The target is an AraC-type arabinose-binding/dimerisation domain-containing protein.

Target sequence: MIKAYKLYTDADGNSRVATGYVPDRKNLDTYQLEFKETPSPASYDWHTAPFLQYVLTLTGTLEFTTSTGEVFIIQPGDVLLAADLTGKGHKWRLLDEHPWKRAYVRLRNLEDASFMEDETAP

Starting nanobody, numbered sequentially along the chain: QVQLVESGGGLVQAGGSLRLSCAASGFDVSINIFAWYRQAPGKQRELVAAILPGGSTFYADFVKGRFTISRGNAKNTVYLQMNSLSVEDTAVYYCATLIKTRTGLHKRYWGQGTQVTVSS

The two are predicted to dock like this:
């Protein structure tokens, strides 16, 4: 299983983060791939995801913060599903002198992502 | 319990140097991201430097090669060597770390801060 994070918007308009995974050896329907590089230093204040997309980080370490104050770290090899298309958004900061190099893989519908959310701990 | 205790602040003349220390307890410094932040009166707290578990570092643009973050694993301590200090560096300096919680997310912990005052 491949570990992943999902940013989503809750009923109150807050960005939230869920942990989960993407299934091994499952084809996903996607429509666009974009590679992007952002030099260090870099940050981006509160914003929503501009597209429903997977973000595949190749280099760089980032701190993400949701609008409820949840924090998670994205490192090389981490998978992020950006699905908080509305609401208060999230912010991020590059915590690395290496640039953030990543691929964006755009999805038409959320169900095409096949993201499987972890069960809540007891 | 997670604790971070900063030390090494004080009054220094412009052009001088200070070495800040952040002693950690309740966890291992070698496996967490550490950062130094600073906050001048009336300003927002800003990131100064960070060090990753693998040793990669980050410095804010205003650092301009004057500061060095490092980790002393044997003493469970993170350092900030500050050289060529100027009045604009006057602030309370905070050590921070991110520790993974049982849900897989991270929680940020702060030290109490140490004052750095640079006189002209």
């Amino acid at each position: 299983m491949i570990k992943a994070y999902k940013l989503y918007t809750d009923a109150d308009g807050n960005s939230r983060v869920a942990t989960g995974y993407v299934p091994d050896r499952k084809n996903l329907d996607t429509y666009q791939l974009e590679f992007k590089e952002t030099p260090s230093p870099a940050s981006y204040d509160w914003h929503t995801a501009p597209f429903l997309q997977y973000v595949l980080t190749l280099t760089g370490t980032l701190e993400f913060t949701t609008s409820t104050g949840e924090v998670f770290i994205i490192q090389p090899g981490d998978v992020l599903l950006a699905a908080d298309l509305t609401g208060k958004g999230h912010k991020w900061r590059l915590l690395d002198e290496h640039p953030w190099k990543r691929a964006y893989v755009r999805l038409r519908n959320l169900e095409d992502a096949s993201f499987m959310e972890d069960e809540t701990a007891p | 319990q997670v604790q971070l205790v900063e030390s090494g602040g004080g009054l220094v003349q412009a052009g001088g140097s200070l070495r800040l220390s952040c002693a950690a307890s309740g966890f291992d410094v070698s496996i967490n991201i550490f950062a130094w932040y600073r906050q001048a009166p009336g300003k927002q707290r800003e990131l100064v430097a960070a060090i990753l578990p693998g040793g990669s570092t980050f410095y804010a643009d205003f650092v301009k090669g004057r500061f060095t973050i490092s980790r002393g694993n044997a003493k469970n301590t993170v350092y900030l060597q500050m050289n060529s200090l100027s009045v604009e560096d006057t602030a309370v300096y905070y050590c921070a770390t991110l520790i993974k919680t049982r849900t897989g997310l991270h929680k940020r912990y702060w030290g109490q801060g140490t004052q750095v005052t640079v006189s002209s």

All structures and outcomes are computed, not measured, with each effect judged by comparing predicted interfaces.

## Variant 1: His106 to Tyr

In the binder's CDR3, His106 becomes Tyr. The histidine forms a backbone-to-backbone hydrogen bond with target Val71 and rests against Val71 and Ile73.

The modelled interaction gets stronger, and this variant becomes the current lead. Tyr106 keeps those contacts and adds target Phe72, so the larger ring probably covers this hydrophobic strand more fully. Elsewhere, binder Asp61 meets target Pro41, while binder Leu98 loses touch with target Ile73.

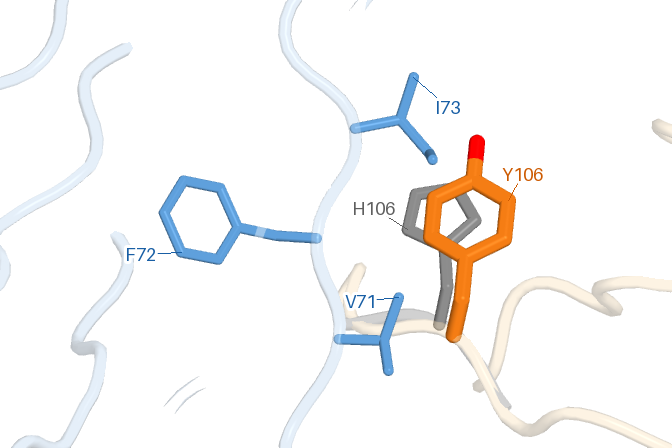
His106 to Tyr beside target Val71, Phe72 and Ile73, with the old side chain gray, the new one orange and target residues blue. Each close-up shows one of several predicted models, with close polar atoms joined by dashes; the text goes by what most predictions agree on, which may be fewer bonds.

## Variant 2: Ile33 to Met

Ile33, a CDR1 residue lying against target Ile73, changes to Met.

The variant is predicted to bind far worse than the current lead and is dropped. It has no reliable placement on the target, so its contacts cannot be read. Since both residues are hydrophobic, shape may be the issue, with a long, flexible methionine fitting less well than a branched isoleucine.

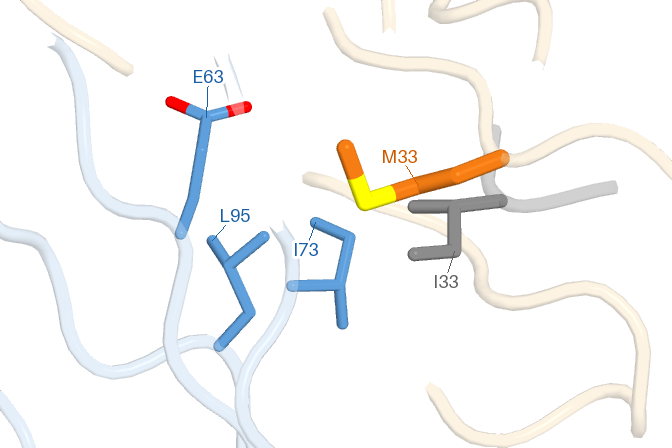
Ile33 to Met, shown with target Glu63, Ile73 and Leu95.

## Variant 3: Ser56 to Phe

Phe replaces Ser56 in CDR2, where the serine hydrogen-bonds to Asp96 in a target loop.

This substitution is predicted to diminish binding sharply, and Ser56 stays. No dependable bound structure emerges. Phenylalanine has no hydroxyl to offer, and a bulky nonpolar ring is plausibly a poor neighbour for the target's acidic Asp96 and Glu97.

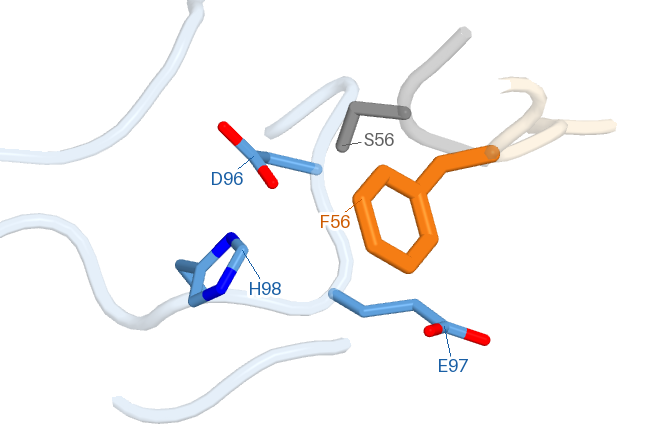
Ser56 to Phe near target Asp96, Glu97 and His98.

## Variant 4: Phe34 to Met, Phe58 to Tyr

Phe34 in CDR1 becomes Met, and Phe58 in CDR2 becomes Tyr. Phe34 has no consistent contact with the target, whereas Phe58 sits against its Pro41, Leu95 and Asp96.

The pair ranks higher, and both substitutions enter the current lead. Tyr58 retains the ring's contacts and adds target Leu94, and binder Leu52 gains contact with target Asp96. Met34 also has no regular partner on the target. Tyrosine may suit this partly polar patch by adding a hydroxyl while keeping the ring, but an indirect effect of Met34 cannot be excluded.

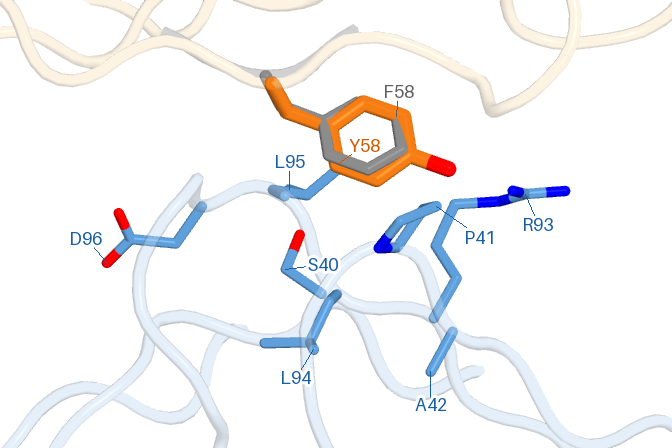
Phe58 to Tyr among target Ser40, Pro41, Ala42 and Arg93 through Asp96.

## Variant 5: Leu52 to Val, Thr103 to Gln

This variant combines Leu52 to Val in CDR2 with Thr103 to Gln in CDR3. Leu52 touches target Thr61 and Asp96, while Thr103 only grazes target Thr19.

It is expected to be a weaker binder, so neither substitution is kept. Val52 still reaches Thr61 but loses Asp96, and Gln103 remains at the margin of Thr19. Valine's shorter reach is a plausible cause, though the two effects are not separated.

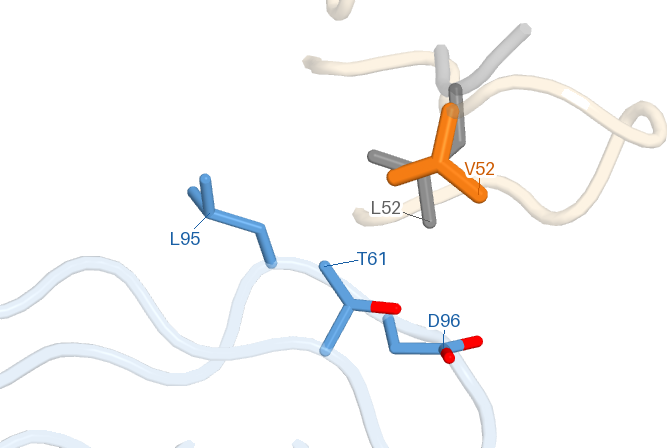
Leu52 to Val with target Thr61, Leu95 and Asp96.

## Variant 6: Ser56 to His, Tyr58 to Phe

Within CDR2, Ser56 becomes His and Tyr58 returns to Phe. The serine hydrogen-bonds to target Asp96, and the tyrosine lies against target Pro41, Leu94, Leu95 and Asp96.

The modelled interaction gets much weaker, and the current lead stands. His56 keeps a hydrogen bond to Asp96 and also touches target Glu97, while Phe58 gives up Leu94. Binder Leu52 loses Asp96, and binder Thr57 loses its backbone hydrogen bond with Glu97. The bulkier histidine may push the two loops out of alignment, although the missing tyrosine hydroxyl could contribute.

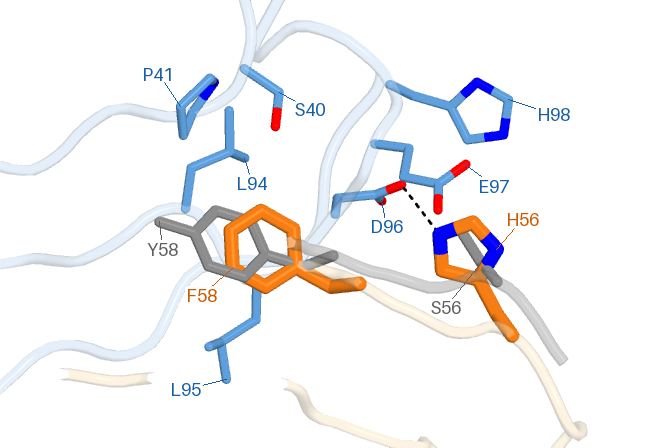
Ser56 to His and Tyr58 to Phe beside target Ser40, Pro41 and Leu94 through His98.

## Variant 7: Tyr106 to Ile, Arg108 to Lys

Two CDR3 residues change, Tyr106 to Ile and Arg108 to Lys. Tyr106 covers target Val71, Phe72 and Ile73 and bonds to the Val71 backbone. Arg108 forms a salt bridge with target Glu63.

This variant ranks far lower and is set aside, with its position on the target uncertain. Isoleucine lacks the broad aromatic face, and lysine keeps the charge with less reach and fewer ways to hydrogen-bond. Either loss could matter.

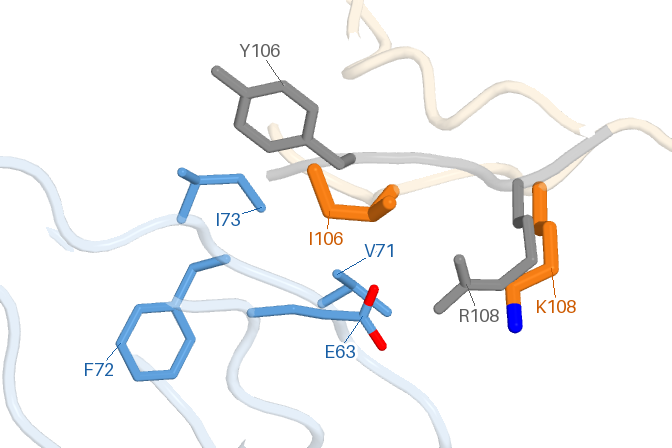
Tyr106 to Ile and Arg108 to Lys, overlaid on the earlier design's pose, with target Glu63, Val71, Phe72 and Ile73.

## Variant 8: Leu98 to Ser

Leu98 in CDR3, which rests against target Glu63 in the current lead, is replaced by Ser.

Predicted binding is much worse, so the leucine is retained. The complex is too uncertain to assign new contacts. Although its partner is charged, leucine probably supplies nonpolar bulk that fills the interface or supports CDR3, which a small polar serine cannot do.

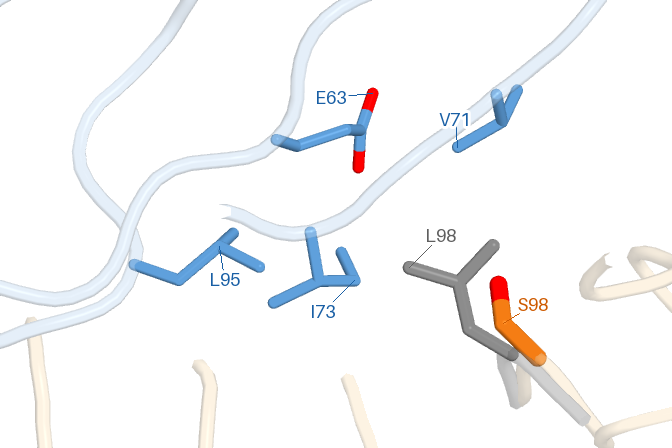
Leu98 to Ser, superimposed on the earlier design's pose, with target Glu63, Val71, Ile73 and Leu95.

## Variant 9: Thr57 to Arg, Arg108 to Asn

Thr57 in CDR2 becomes Arg, and Arg108 in CDR3 becomes Asn. Thr57 holds target Glu97 through backbone pairing and further hydrogen bonding, while Arg108 pairs with the charge of target Glu63.

A far weaker binder is expected, and both substitutions are discarded. The prediction settles on no trustworthy arrangement. Neutral asparagine cannot make the salt bridge, and a long arginine may disturb the close fit at Glu97 despite its complementary charge. Their shares of the loss are unknown.

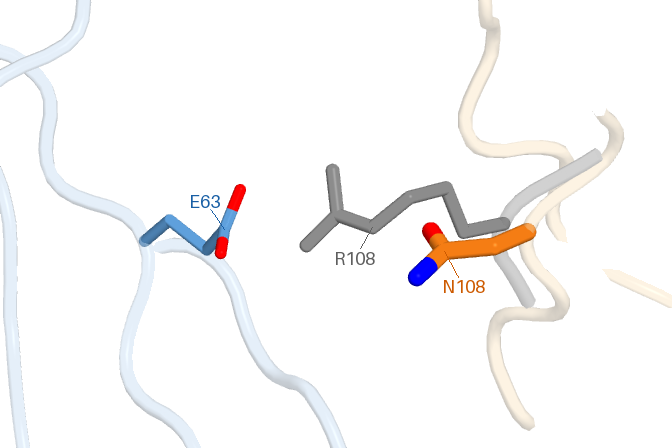
Arg108 to Asn, placed on the earlier design's pose, with target Glu63.

## Variant 10: Leu52 to Phe, Tyr58 to Asp

The substitutions are Leu52 to Phe and Tyr58 to Asp, both in CDR2. Leu52 contacts target Thr61 and Asp96, and Tyr58 spans target Pro41 and Leu94 through Asp96.

Together they are predicted to diminish binding greatly, and neither is carried forward. No clear binding mode is found. Asp58 removes the ring and would bring a negative charge near target Asp96, while Phe52 may crowd its site. Either could account for the result.

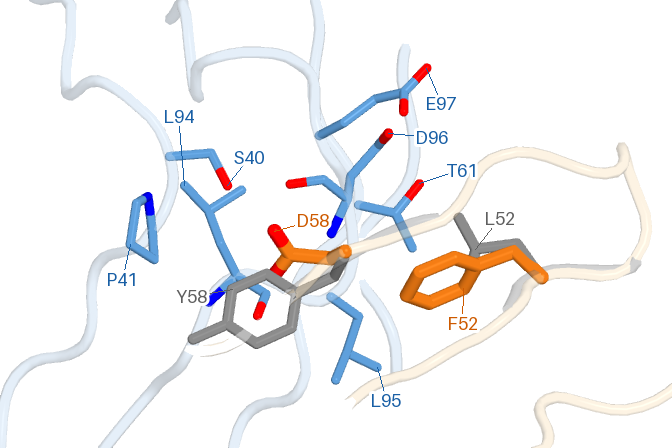
Leu52 to Phe and Tyr58 to Asp, overlaid on the earlier design's pose, with target Ser40, Pro41, Thr61 and Leu94 through Glu97.

## Variant 11: Tyr106 to Ile

Here Tyr106 to Ile is made alone, replacing the CDR3 ring that lies along target Val71, Phe72 and Ile73.

The variant ranks far below the current lead and is dropped, again without a reliable complex. This substitution is therefore enough for a large loss without the Lys108 of variant 7. Hydrophobicity alone seems insufficient: both histidine and tyrosine offer a flat ring, which may lie along the strand better than a branched side chain.

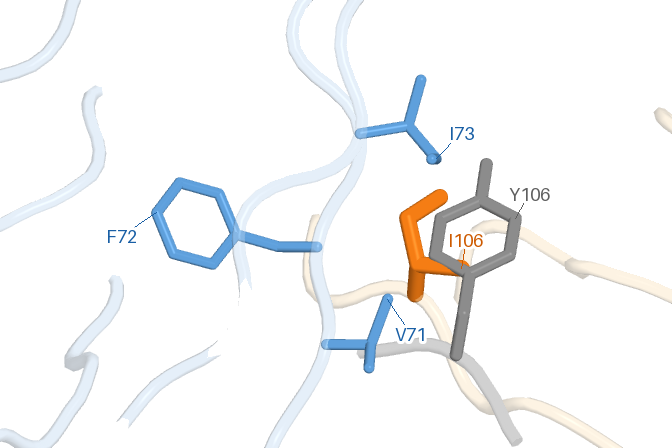
Tyr106 to Ile with target Val71, Phe72 and Ile73.

## Variant 12: Gly54 to Ser

Gly54, a CDR2 residue with no persistent target contact, changes to Ser.

The substitution is predicted to boost binding and joins the current lead. Ser54 makes no lasting contact either, so the contacts do not explain the gain. One possibility is that serine, being less flexible than glycine, steadies the loop.

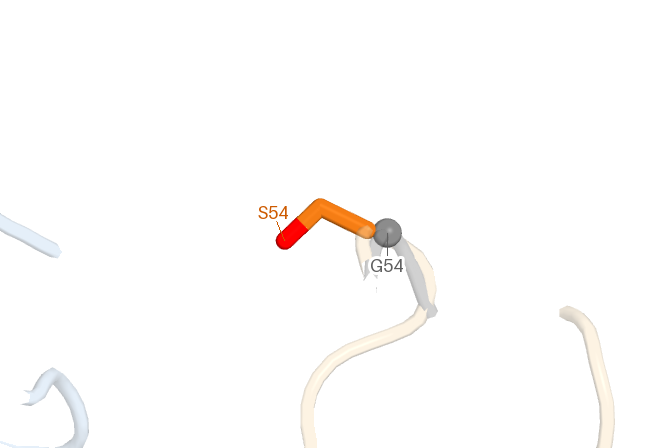
Gly54 to Ser, with no target residue near enough to be drawn.

## Variant 13: Leu52 to Phe, Arg108 to Lys

Leu52 to Phe in CDR2 is paired with Arg108 to Lys in CDR3. The leucine sits against target Thr61 and Asp96, and the arginine forms the salt bridge to target Glu63.

This combination is predicted to bind far worse, leaving the current lead unchanged. Its placement is too doubtful to show contacts. Both variants carrying Phe52 fare badly, which fits a site too tight for the ring, but each includes another substitution that could be responsible.

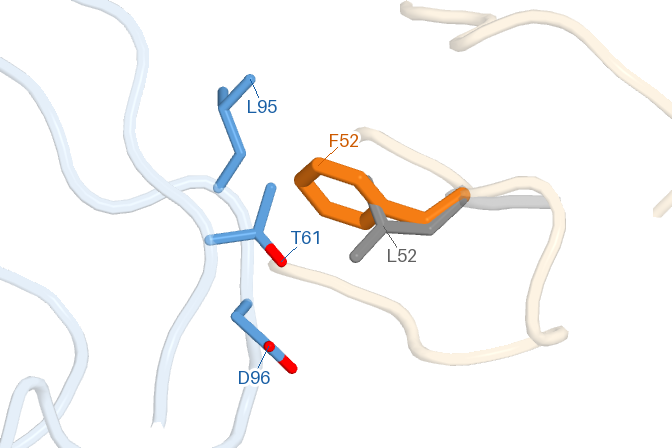
Leu52 to Phe, superimposed on the earlier design's pose, with target Thr61, Leu95 and Asp96.

## Variant 14: Gly104 to Trp

Trp takes the place of Gly104 in CDR3, which only brushes target Tyr5.

The modelled interaction gets weaker, and the glycine stays. Trp104 reaches target Lys3 and Thr19, but neighbouring binder Leu105 loses its contact with target Val17. The large ring appears to shift the loop, trading a useful hydrophobic contact for less valuable ones.

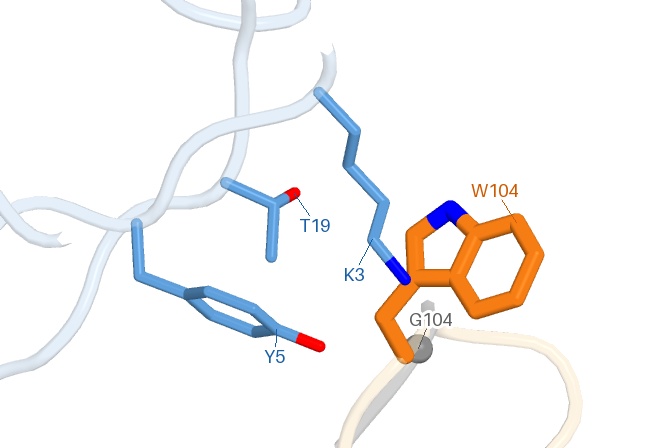
Gly104 to Trp near target Lys3, Tyr5 and Thr19.

## Variant 15: Ser56 to Lys, Arg108 to Lys

Lysine replaces both Ser56 in CDR2 and Arg108 in CDR3. These make, respectively, a hydrogen bond to target Asp96 and a salt bridge to target Glu63.

The variant is expected to be a much weaker binder and is not kept. Lys108 preserves the salt bridge, whereas Lys56 loses the bond to Asp96 and lies against target His98. Binder Leu52 also loses Asp96, and binder Thr57 loses a hydrogen bond to target Glu97, though binder Asp61 gains contact with target Pro41. The losses cluster in CDR2, suggesting that lysine is too long for position 56, but a cost from Lys108 remains possible.

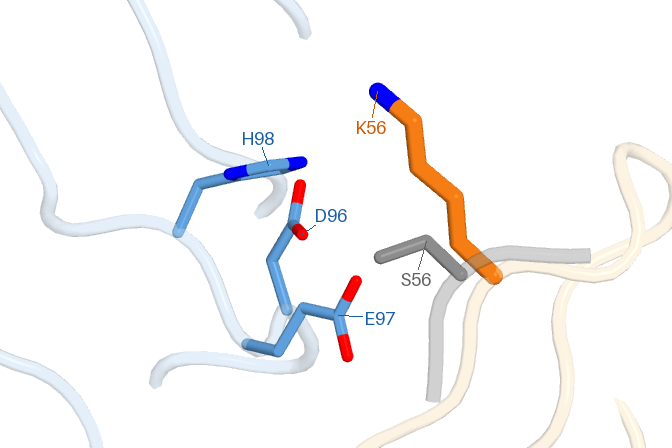
Ser56 to Lys beside target Asp96, Glu97 and His98.

## Variant 16: Ile33 to Val

Ile33 in CDR1, touching target Ile73 and Leu95 in the current lead, is shortened to Val.

The variant ranks lower and is set aside. Val33 keeps Leu95 but no longer reaches Ile73. Taken with the larger loss for methionine, this suggests that the site favors both the length and the branching of isoleucine.

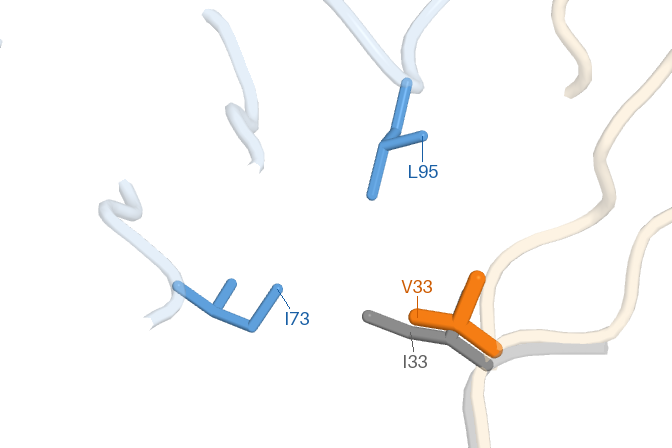
Ile33 to Val with target Ile73 and Leu95.

## The final design

The best design overall is variant 12, carrying Phe34 to Met, Gly54 to Ser, Phe58 to Tyr and His106 to Tyr. It is predicted to bind far better than the starting nanobody, with moderate confidence in the modelled interface.

Final sequence: QVQLVESGGGLVQAGGSLRLSCAASGFDVSINIMAWYRQAPGKQRELVAAILPSGSTYYADFVKGRFTISRGNAKNTVYLQMNSLSVEDTAVYYCATLIKTRTGLYKRYWGQGTQVTVSS

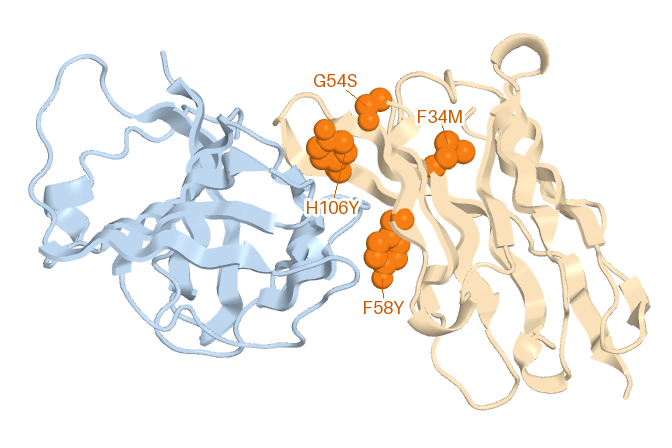
The whole final complex, with the target pale blue, the binder pale orange and side chains that differ from the start as orange spheres.

## What this target wants from a binder

Along the target strand from Val71 to Ile73, the predictions favor backbone pairing and a flat ring at binder position 106, with tyrosine the best of those tried. They also favor aliphatic side chains nearby: Ile33 bridging target Ile73 and Leu95, Leu98 against target Glu63, and Leu105 against target Val17 and Glu70. Binder Arg108 supplies a positive partner for Glu63, although no variant tests it alone.

At the target's acidic loop, the favored CDR2 has a medium-sized Leu52, a small polar Ser56 bonded to target Asp96, and Thr57 paired with target Glu97. Binder Tyr58 covers target Pro41 and Leu94 through Asp96 and, in the final model, hydrogen-bonds to target Arg93. Its predicted benefit cannot be separated from that of Met34, while Ser54 appears to help indirectly.

The predictions disfavor bulky residues at binder positions 56 and 104, replacing the ring at 106 with isoleucine, a small polar residue at 98, and methionine or valine at 33. Resizing Leu52 or placing an acid at 58 also looks unfavorable, though that evidence comes only from paired substitutions.